# Editing a minibinder against a Maricaulis DUF4760 domain-containing protein

Target sequence, possibly one domain of the protein: MLQYAPLLIAIGSLITATMSFLSFRHVRKAAVRSETVNLIMRMTSDAHVSGMLDRFRSLRLSLDAQDRSNPSLDTLRRHTFVWDGAPWDPTRVVKDMFNFYEAMALGAQANWLDEKILRSYWRTSYVLDFADFTAYVADMRSEALGGPRLYNAYEALVRKWRSSAV

Starting binder sequence: MSEEEFKELIVKAAVELFKGQYKEMRKDLKKVAKKNGYTTKEAIELVLDMIFVVFGIPPEVQEEVMKYVMEEEEEEEEEEEEE

Predicted starting complex, target first:
Amino acid sequence: MLQYAPLLIAIGSLITATMSFLSFRHVRKAAVRSETVNLIMRMTSDAHVSGMLDRFRSLRLSLDAQDRSNPSLDTLRRHTFVWDGAPWDPTRVVKDMFNFYEAMALGAQANWLDEKILRSYWRTSYVLDFADFTAYVADMRSEALGGPRLYNAYEALVRKWRSSAV
Amino acid sequence: MSEEEFKELIVKAAVELFKGQYKEMRKDLKKVAKKNGYTTKEAIELVLDMIFVVFGIPPEVQEEVMKYVMEEEEEEEEEEEEE
């Protein structure tokens, strides 16, 4: 029984997450705001989520140290990156982070996440990370890879948040 | 009951509970996918991957959930062609 506790907790989390987003989408805005704050708190305190964020931040520092700002896809593929004592594929690190930003933007459009709260917490990271990886995005938008619409929701949100005063 | 059989039962129960929520999840994401130039399947995959990461969902559950989603999206694509 105790050896199955992590599995039971994870299953409960999946159900809770999907029910929370779906159950509150048509309820008062306070419920959506509360779930958005809960998501952000898990992202900052949960070791699984923080690992993705830490890897991406470390990769940015590694790229900067070698004067590889705004890297193309080819530059990322050739970049040697070590995190926590192990080699990591830089393209996967960037893709994981940008896919996560895209999913959050889609969640905001579906009214599962409160865009105002996401902006309060994520605005600087969202805007700066997109601006620093435009070459990567352009390469990934090729027909052979992600197609021309890849990261459209993320880009739209960046443009909206960048045009807003303060 | 063996440990493997019990684990499989728990995973199947979780997927069955997910199935009860999927229709509404799909309805919300279909509109958002169209707005952004994604297929409904692509938008669902992106959002589910975020949920799997944030909530630490085990690979066994992820695999069965995605298997169900892929089967459902193939059926839905056939119905959409009739519209």
């Amino acid at each position: 029984m105790l050896q199955y506790a992590p599995l039971l907790i994870a299953i409960g989390s999946l159900i809770t997450a999907t029910m929370s987003f779906l159950s509150f989408r048509h309820v008062r805005k306070a419920a959506v705001r509360s779930e958005t704050v809960n998501l952000i708190m898990r992202m900052t305190s949960d070791a699984h989520v923080s690992g993705m964020l830490d890897r991406f931040r470390s990769l940015r520092l590694s790229l900067d140290a070698q004067d590889r700002s705004n890297p193309s896809l080819d530059t990322l593929r050739r970049h040697t990156f070590v995190w926590d004592g192990a080699p990591w594929d830089p393209t996967r690190v960037v893709k994981d982070m940008f896919n996560f930003y895209e999913a959050m933007a889609l969640g905001a459009q579906a009214n599962w996440l409160d865009e105002k709260i996401l902006r309060s917490y994520w605005r600087t990271s969202y805007v700066l990370d997109f601006a620093d990886f435009t070459a990567y995005v352009a390469d990934m938008r090729s027909e052979a890879l992600g197609g021309p619409r890849l990261y459209n929701a993320y880009e739209a949100l960046v443009r909206k948040w960048r045009s807003s005063a303060v | 009951m063996s440990e493997e059989e019990f684990k499989e039962l728990i995973v199947k129960a979780a997927v069955e509970l997910f199935k009860g929520q999927y229709k509404e999840m799909r309805k919300d994401l279909k509109k958002v996918a169209k707005k952004n130039g994604y297929t409904t399947k692509e938008a669902i995959e992106l959002v589910l991957d975020m949920i799997f990461v944030v909530f630490g969902i085990p690979p066994e559950v992820q695999e069965e959930v995605m298997k169900y989603v892929m089967e459902e999206e193939e059926e839905e694509e056939e119905e959409e062609e009739e519209e």

All structures and binding effects described here are computational predictions, not experimental results.

## Step 1: E to S at position 3

Changing E to S at binder position 3 was predicted to leave binding about level with the parent sequence, meaning the best design so far. In the first helix, E3 had hydrogen-bonded to target Q3 and Y4. Serine made no lasting contact, suggesting that those bonds contributed little. The edit was not kept.

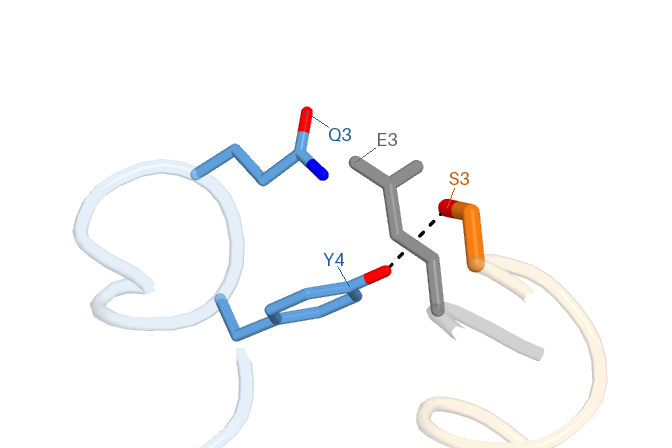
E to S at position 3 near target Q3 and Y4, with the old side chain gray, the new one orange and target residues blue. Dashes in these pictures mark polar contacts in a single prediction; the text goes by what most predictions agree on, which may be fewer bonds.

## Step 2: E to R at position 24 and V to Q at position 54

Together, E to R at position 24 and V to Q at position 54 diminished predicted binding and were dropped. Binder E24 had formed a salt bridge with target R25, while V54, in the second helix, lay against target L39, R42, V49 and F100. The variant could not be placed reliably. Either charge repulsion or a polar group among hydrophobic residues might explain the loss.

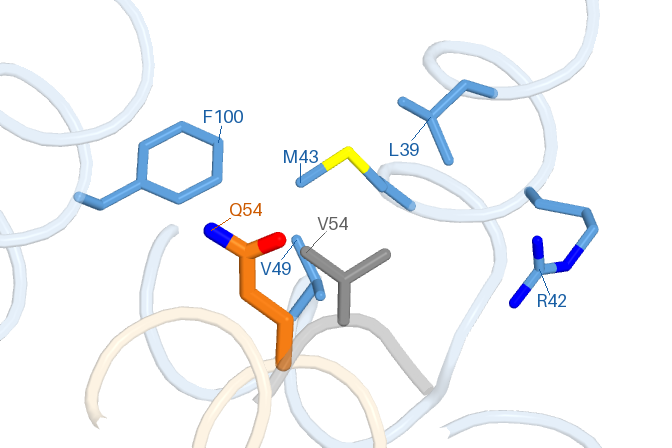
V to Q at position 54, with target L39, R42, V49 and F100.

## Step 3: E to D at position 3

With E to D at position 3, predicted binding was essentially unchanged. The shorter acid still hydrogen-bonded to target Q3 and Y4. Since serine had done about as well without these bonds, the position appeared tolerant. The parent sequence stayed.

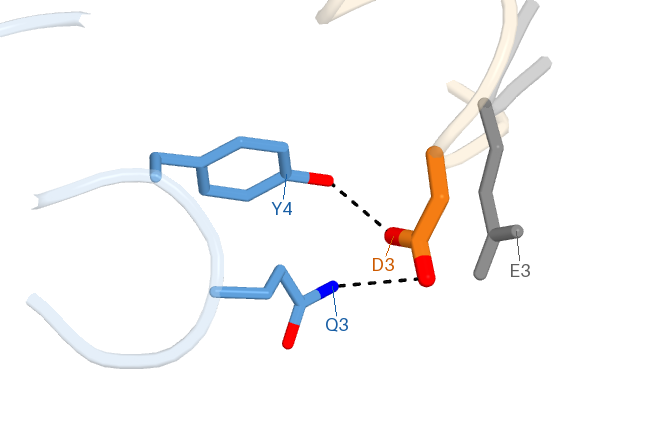
E to D at position 3, beside target Q3 and Y4.

## Step 4: F to P at position 55

F to P at position 55 was predicted to diminish binding and was discarded. The phenylalanine had rested against target S13, A17 and R42, and the proline variant yielded no dependable model of the complex. Proline removes the aromatic surface and may also have distorted the second helix.

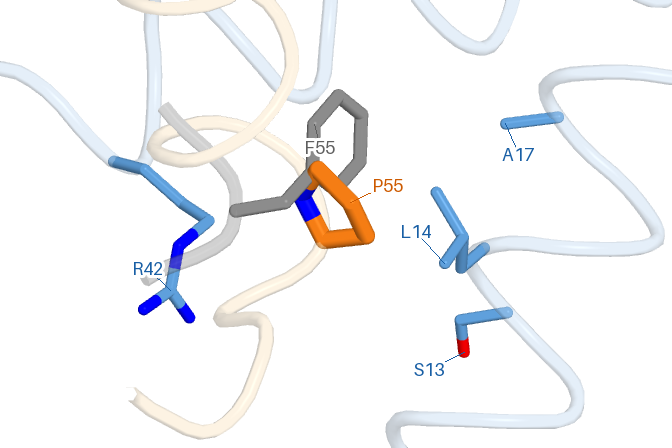
F to P at position 55, with target S13, A17 and R42.

## Step 5: M to A at position 50

Predicted binding held steady after M to A at position 50. Methionine had reached from the second helix to target F100, A103 and M104, whereas alanine only grazed that patch. Binder L46 shifted its contacts to target E102 and A103, but the contacts did not clearly explain the tolerance. Methionine was retained.

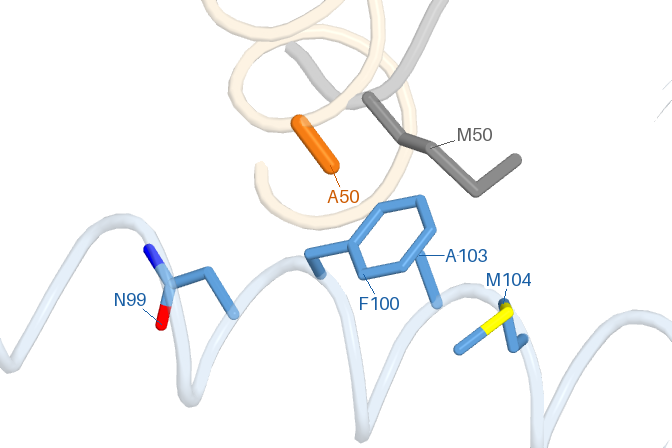
M to A at position 50, near target F100, A103 and M104.

## Step 6: F to Y at position 55

F to Y at position 55 was predicted to boost binding. Tyrosine lost the contact with target S13 but stayed against A17 and R42, and added a hydrogen bond to target N38. Its hydroxyl probably suited the polar edge of this site while its ring preserved the packing. This variant became the parent sequence.

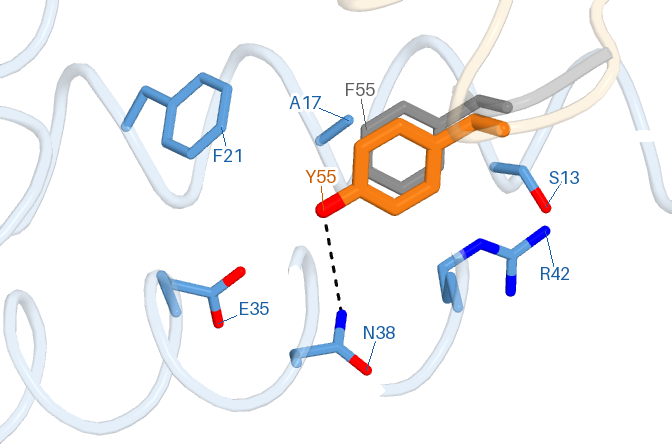
F to Y at position 55, with target A17, N38 and R42.

## Step 7: E to D at position 24

E to D at position 24 made little difference to predicted binding. The shorter side chain gave up the salt bridge to target R25 and touched target L22, while binder D28 paired with target R28. One charge pair may have offset the other. The edit was not adopted.

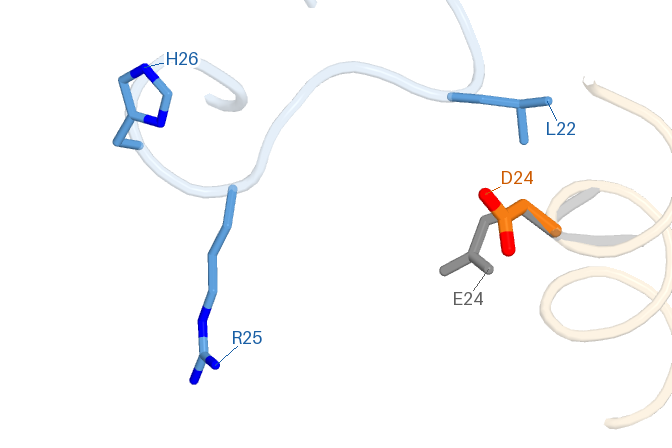
E to D at position 24, near target L22 and R25.

## Step 8: L to E at position 46

Binding was predicted to diminish with L to E at position 46, so leucine stayed. It had packed from the second helix against target N99 and L106. The variant's placement was uncertain, but a carboxylate would plausibly fit poorly beside hydrophobic L106 and acidic E102 of the target.

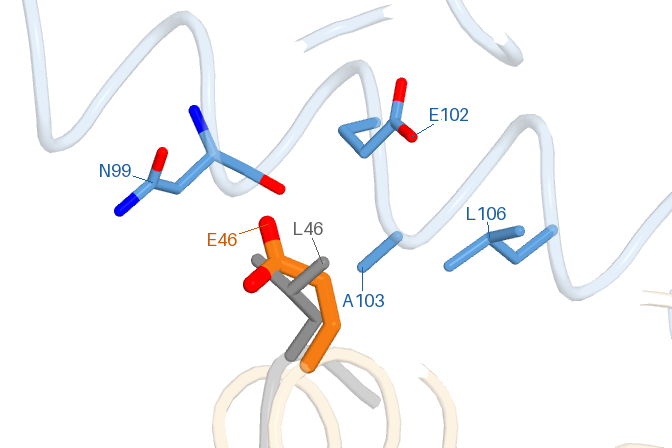
L to E at position 46, with target N99, E102 and L106.

## Step 9: V to Q at position 54

On its own, V to Q at position 54 sharply diminished predicted binding and was rejected. Valine had nestled against target L39, R42 and F100, with a backbone hydrogen bond to R42. No reliable complex emerged with glutamine, which was probably too long and polar for the site. This edit could therefore have accounted for the loss in step 2, though the parent sequence differed.

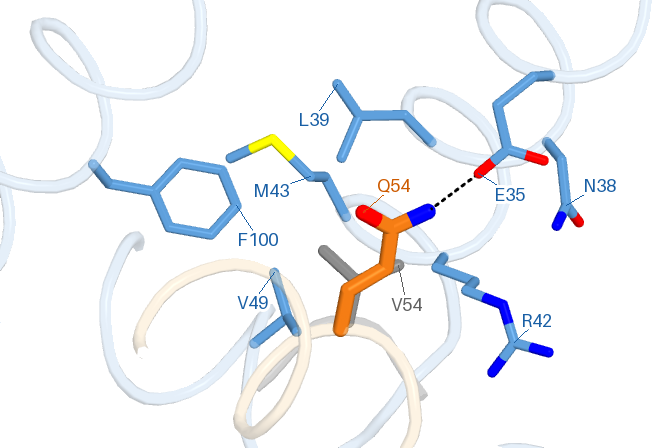
V to Q at position 54, among target L39, R42 and F100.

## Step 10: D to Q at position 28 and I to V at position 57

The pairing of D to Q at position 28 with I to V at position 57 was predicted to diminish binding. Binder D28 had hydrogen-bonded to target W112, whereas glutamine only brushed nearby residues. In the loop after the second helix, valine kept isoleucine's contact with target L14 but lost S13. Either loss could have mattered, and neither edit was kept.

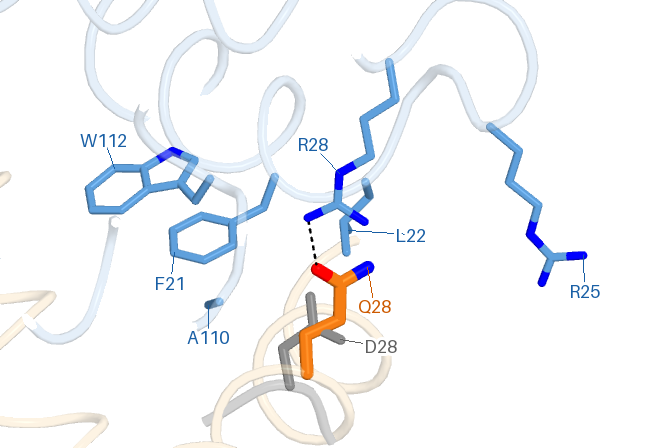
D to Q at position 28, with target R28, A110 and W112.

## Step 11: L to T at position 29

A large drop in predicted binding followed L to T at position 29. Leucine had packed from the first helix against target W112, and the threonine variant had no well-defined bound position. Shorter, more polar and less suited to helices, threonine probably covered the tryptophan poorly. The parent sequence stood.

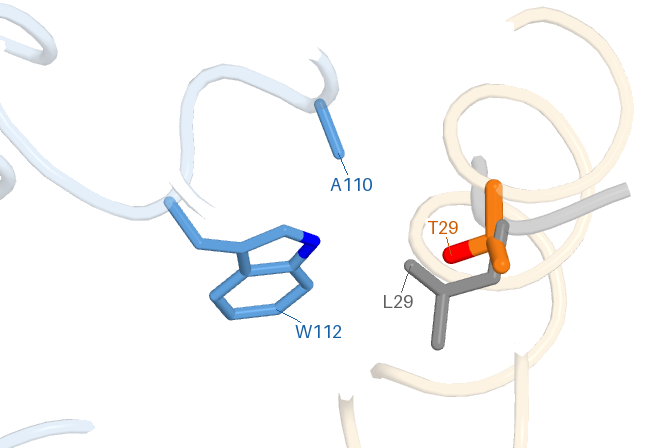
L to T at position 29, beside target A110 and W112.

## Step 12: M to F at position 25

M to F at position 25, also in the first helix, was predicted to diminish binding. Methionine had touched both target L22 and W112, but phenylalanine kept only W112. The rigid ring may have fitted less well than a flexible chain, and it was not carried forward.

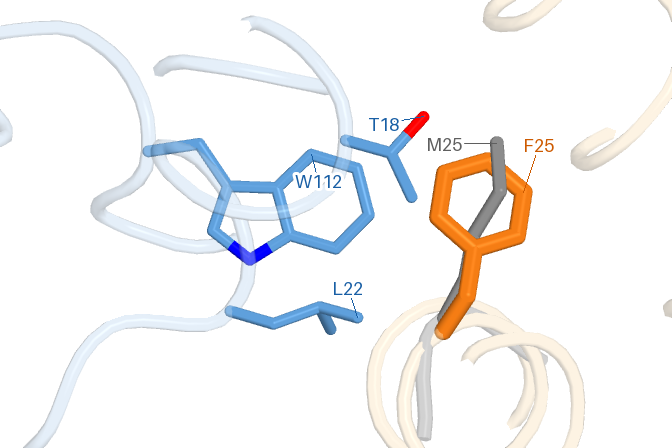
M to F at position 25, with target L22 and W112.

## Step 13: I to Y at position 51

I to Y at position 51 boosted predicted binding and entered the parent sequence. In the second helix, isoleucine had contacted target F21, and tyrosine reached both F21 and F24. Broader aromatic packing was a plausible cause, even though binder P58 lost touch with target A10.

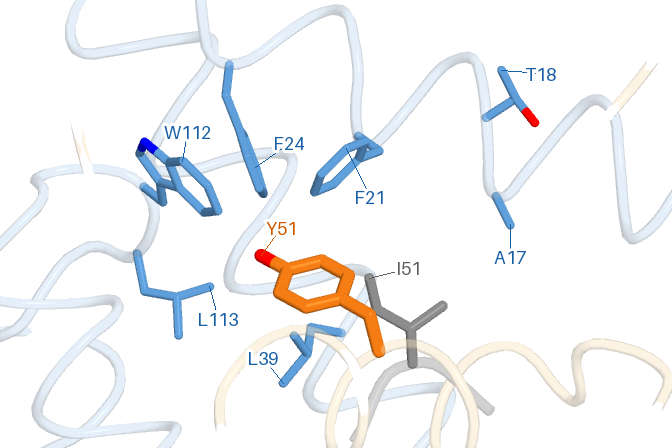
I to Y at position 51, near target F21 and F24.

## Step 14: V to L at position 53

Binding was predicted to receive a boost from V to L at position 53, and the edit was kept. Valine had touched target V49, while leucine extended to H48, M52 and F100 as well. The longer side chain probably filled this largely hydrophobic patch better, and leucine also favors a helical backbone.

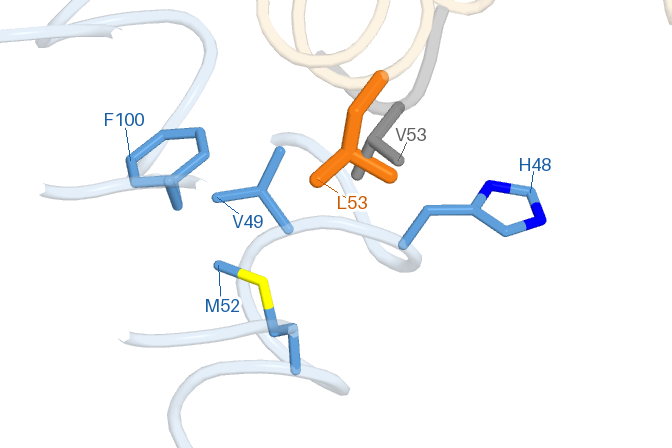
V to L at position 53, with target H48, V49, M52 and F100.

## Step 15: L to M at position 29 and G to N at position 56

Combining L to M at position 29 with G to N at position 56 was predicted to boost binding, and both passed into the parent sequence. Methionine kept leucine's contact with target W112 and added L106. In the loop, glycine had skimmed target R42, and asparagine only skimmed A10 and D46. Binder D28 also gained a salt bridge to target R28. Wider hydrophobic coverage may have helped, but neither edit was tested alone.

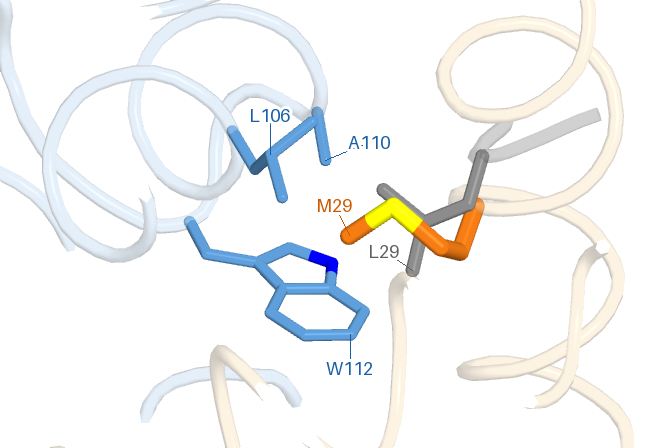
L to M at position 29, with target L106 and W112.

## Step 16: L to P at position 17 and M to K at position 29

L to P at position 17 with M to K at position 29 greatly diminished predicted binding, and both were discarded. Binder L17 had packed against target I15, and M29 against target L106 and W112. The variant could not be positioned with confidence. Proline may have disrupted the first helix, or lysine may have put a charge on a hydrophobic surface.

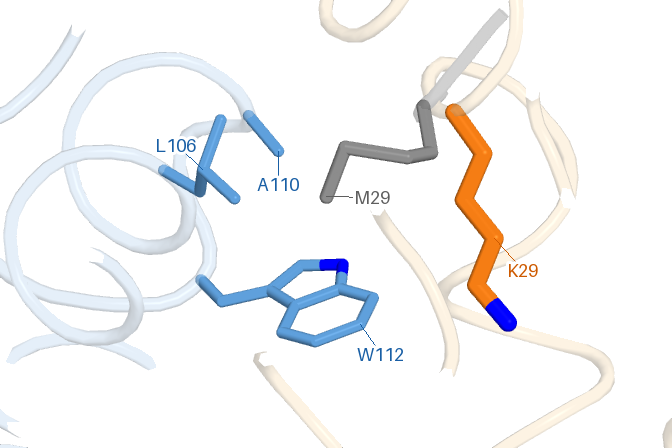
M to K at position 29, near target L106 and W112.

## Step 17: V to T at position 11

V to T at position 11 left predicted binding much as it was. This first-helix valine had no consistent target contact, and threonine only brushed target I11, so little was apparently at stake. Valine remained.

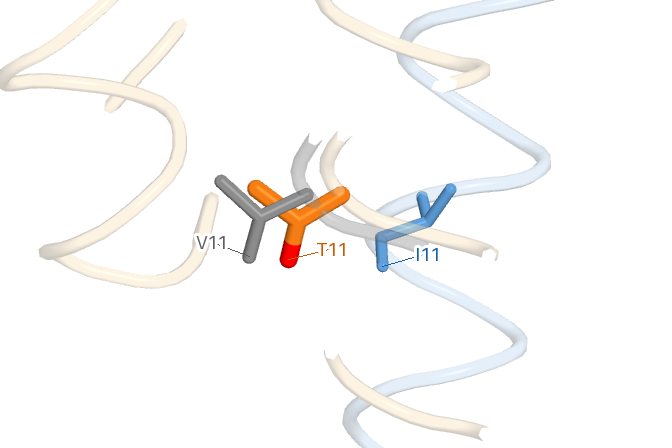
V to T at position 11, near target I11.

## Step 18: V to E at position 54

V to E at position 54 was predicted to diminish binding severely and was not kept. Glutamate still touched target L39 and R42 and formed hydrogen bonds to N38 and the L39 backbone. However, it lost valine's packing on target F100 and brought its negative charge close to target E35. As with glutamine, a longer polar side chain seemed ill suited here.

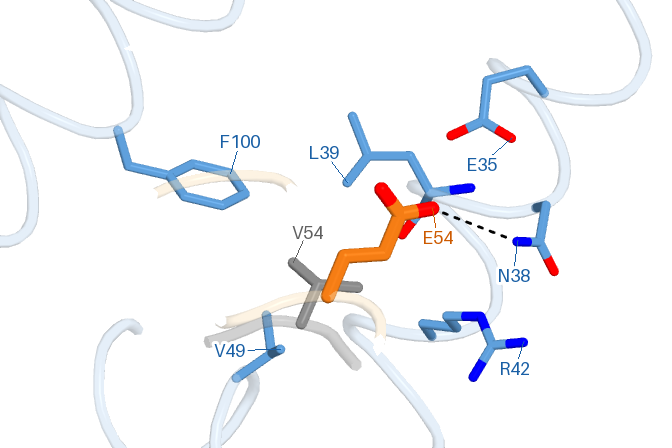
V to E at position 54, with target E35, N38, L39, R42 and F100.

## The final design

The best design came from step 15 and was predicted to bind far better than the start. It carried L to M at position 29, I to Y at position 51, V to L at position 53, F to Y at position 55 and G to N at position 56. In its confidently modelled interface, binder Y55 hydrogen-bonded to target E35 as well as N38. Binder Y51 lay against target A17, leaving its earlier aromatic contacts an uncertain explanation for its benefit.

Final binder sequence: MSEEEFKELIVKAAVELFKGQYKEMRKDMKKVAKKNGYTTKEAIELVLDMYFLVYNIPPEVQEEVMKYVMEEEEEEEEEEEEE

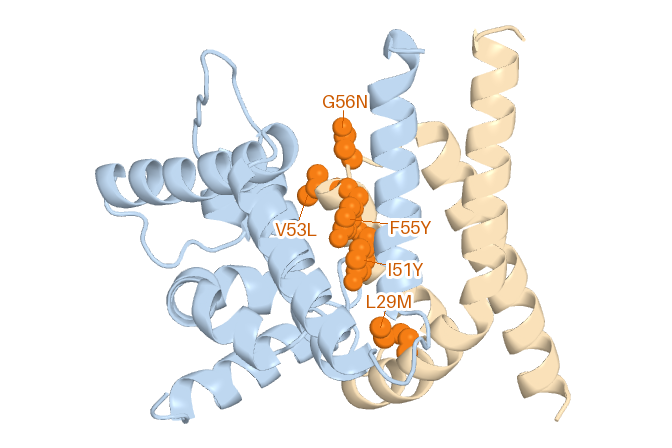
The final complex, with the target pale blue, the binder pale orange and side chains that differ from the start as orange spheres.

## What the predictions favored against this target

The predictions favored well-fitted hydrophobic side chains on both of the binder's first two helices. The second helix did best with compact valine at 54 against target L39 and F100, leucine at 53 toward target H48 and M52, and leucine at 46 against target L106. Tyrosine was preferred at 51 and at 55, where it could both pack and hydrogen-bond. On the first helix, methionine at 25 and leucine or methionine at 29 covered target W112. Binder positions 3 and 11, position 24 with a shorter acid, and position 50 with alanine tolerated change.

The predictions argued against glutamine or glutamate at 54, glutamate at 46, threonine at 29, phenylalanine at 25 and proline at 55. Proline at 17, lysine at 29 and glutamine at 28 were suspect only as members of paired edits. Hydrogen bonds appeared useful when they accompanied good packing, as at 55, but did not make up for lost packing and a nearby like charge at 54.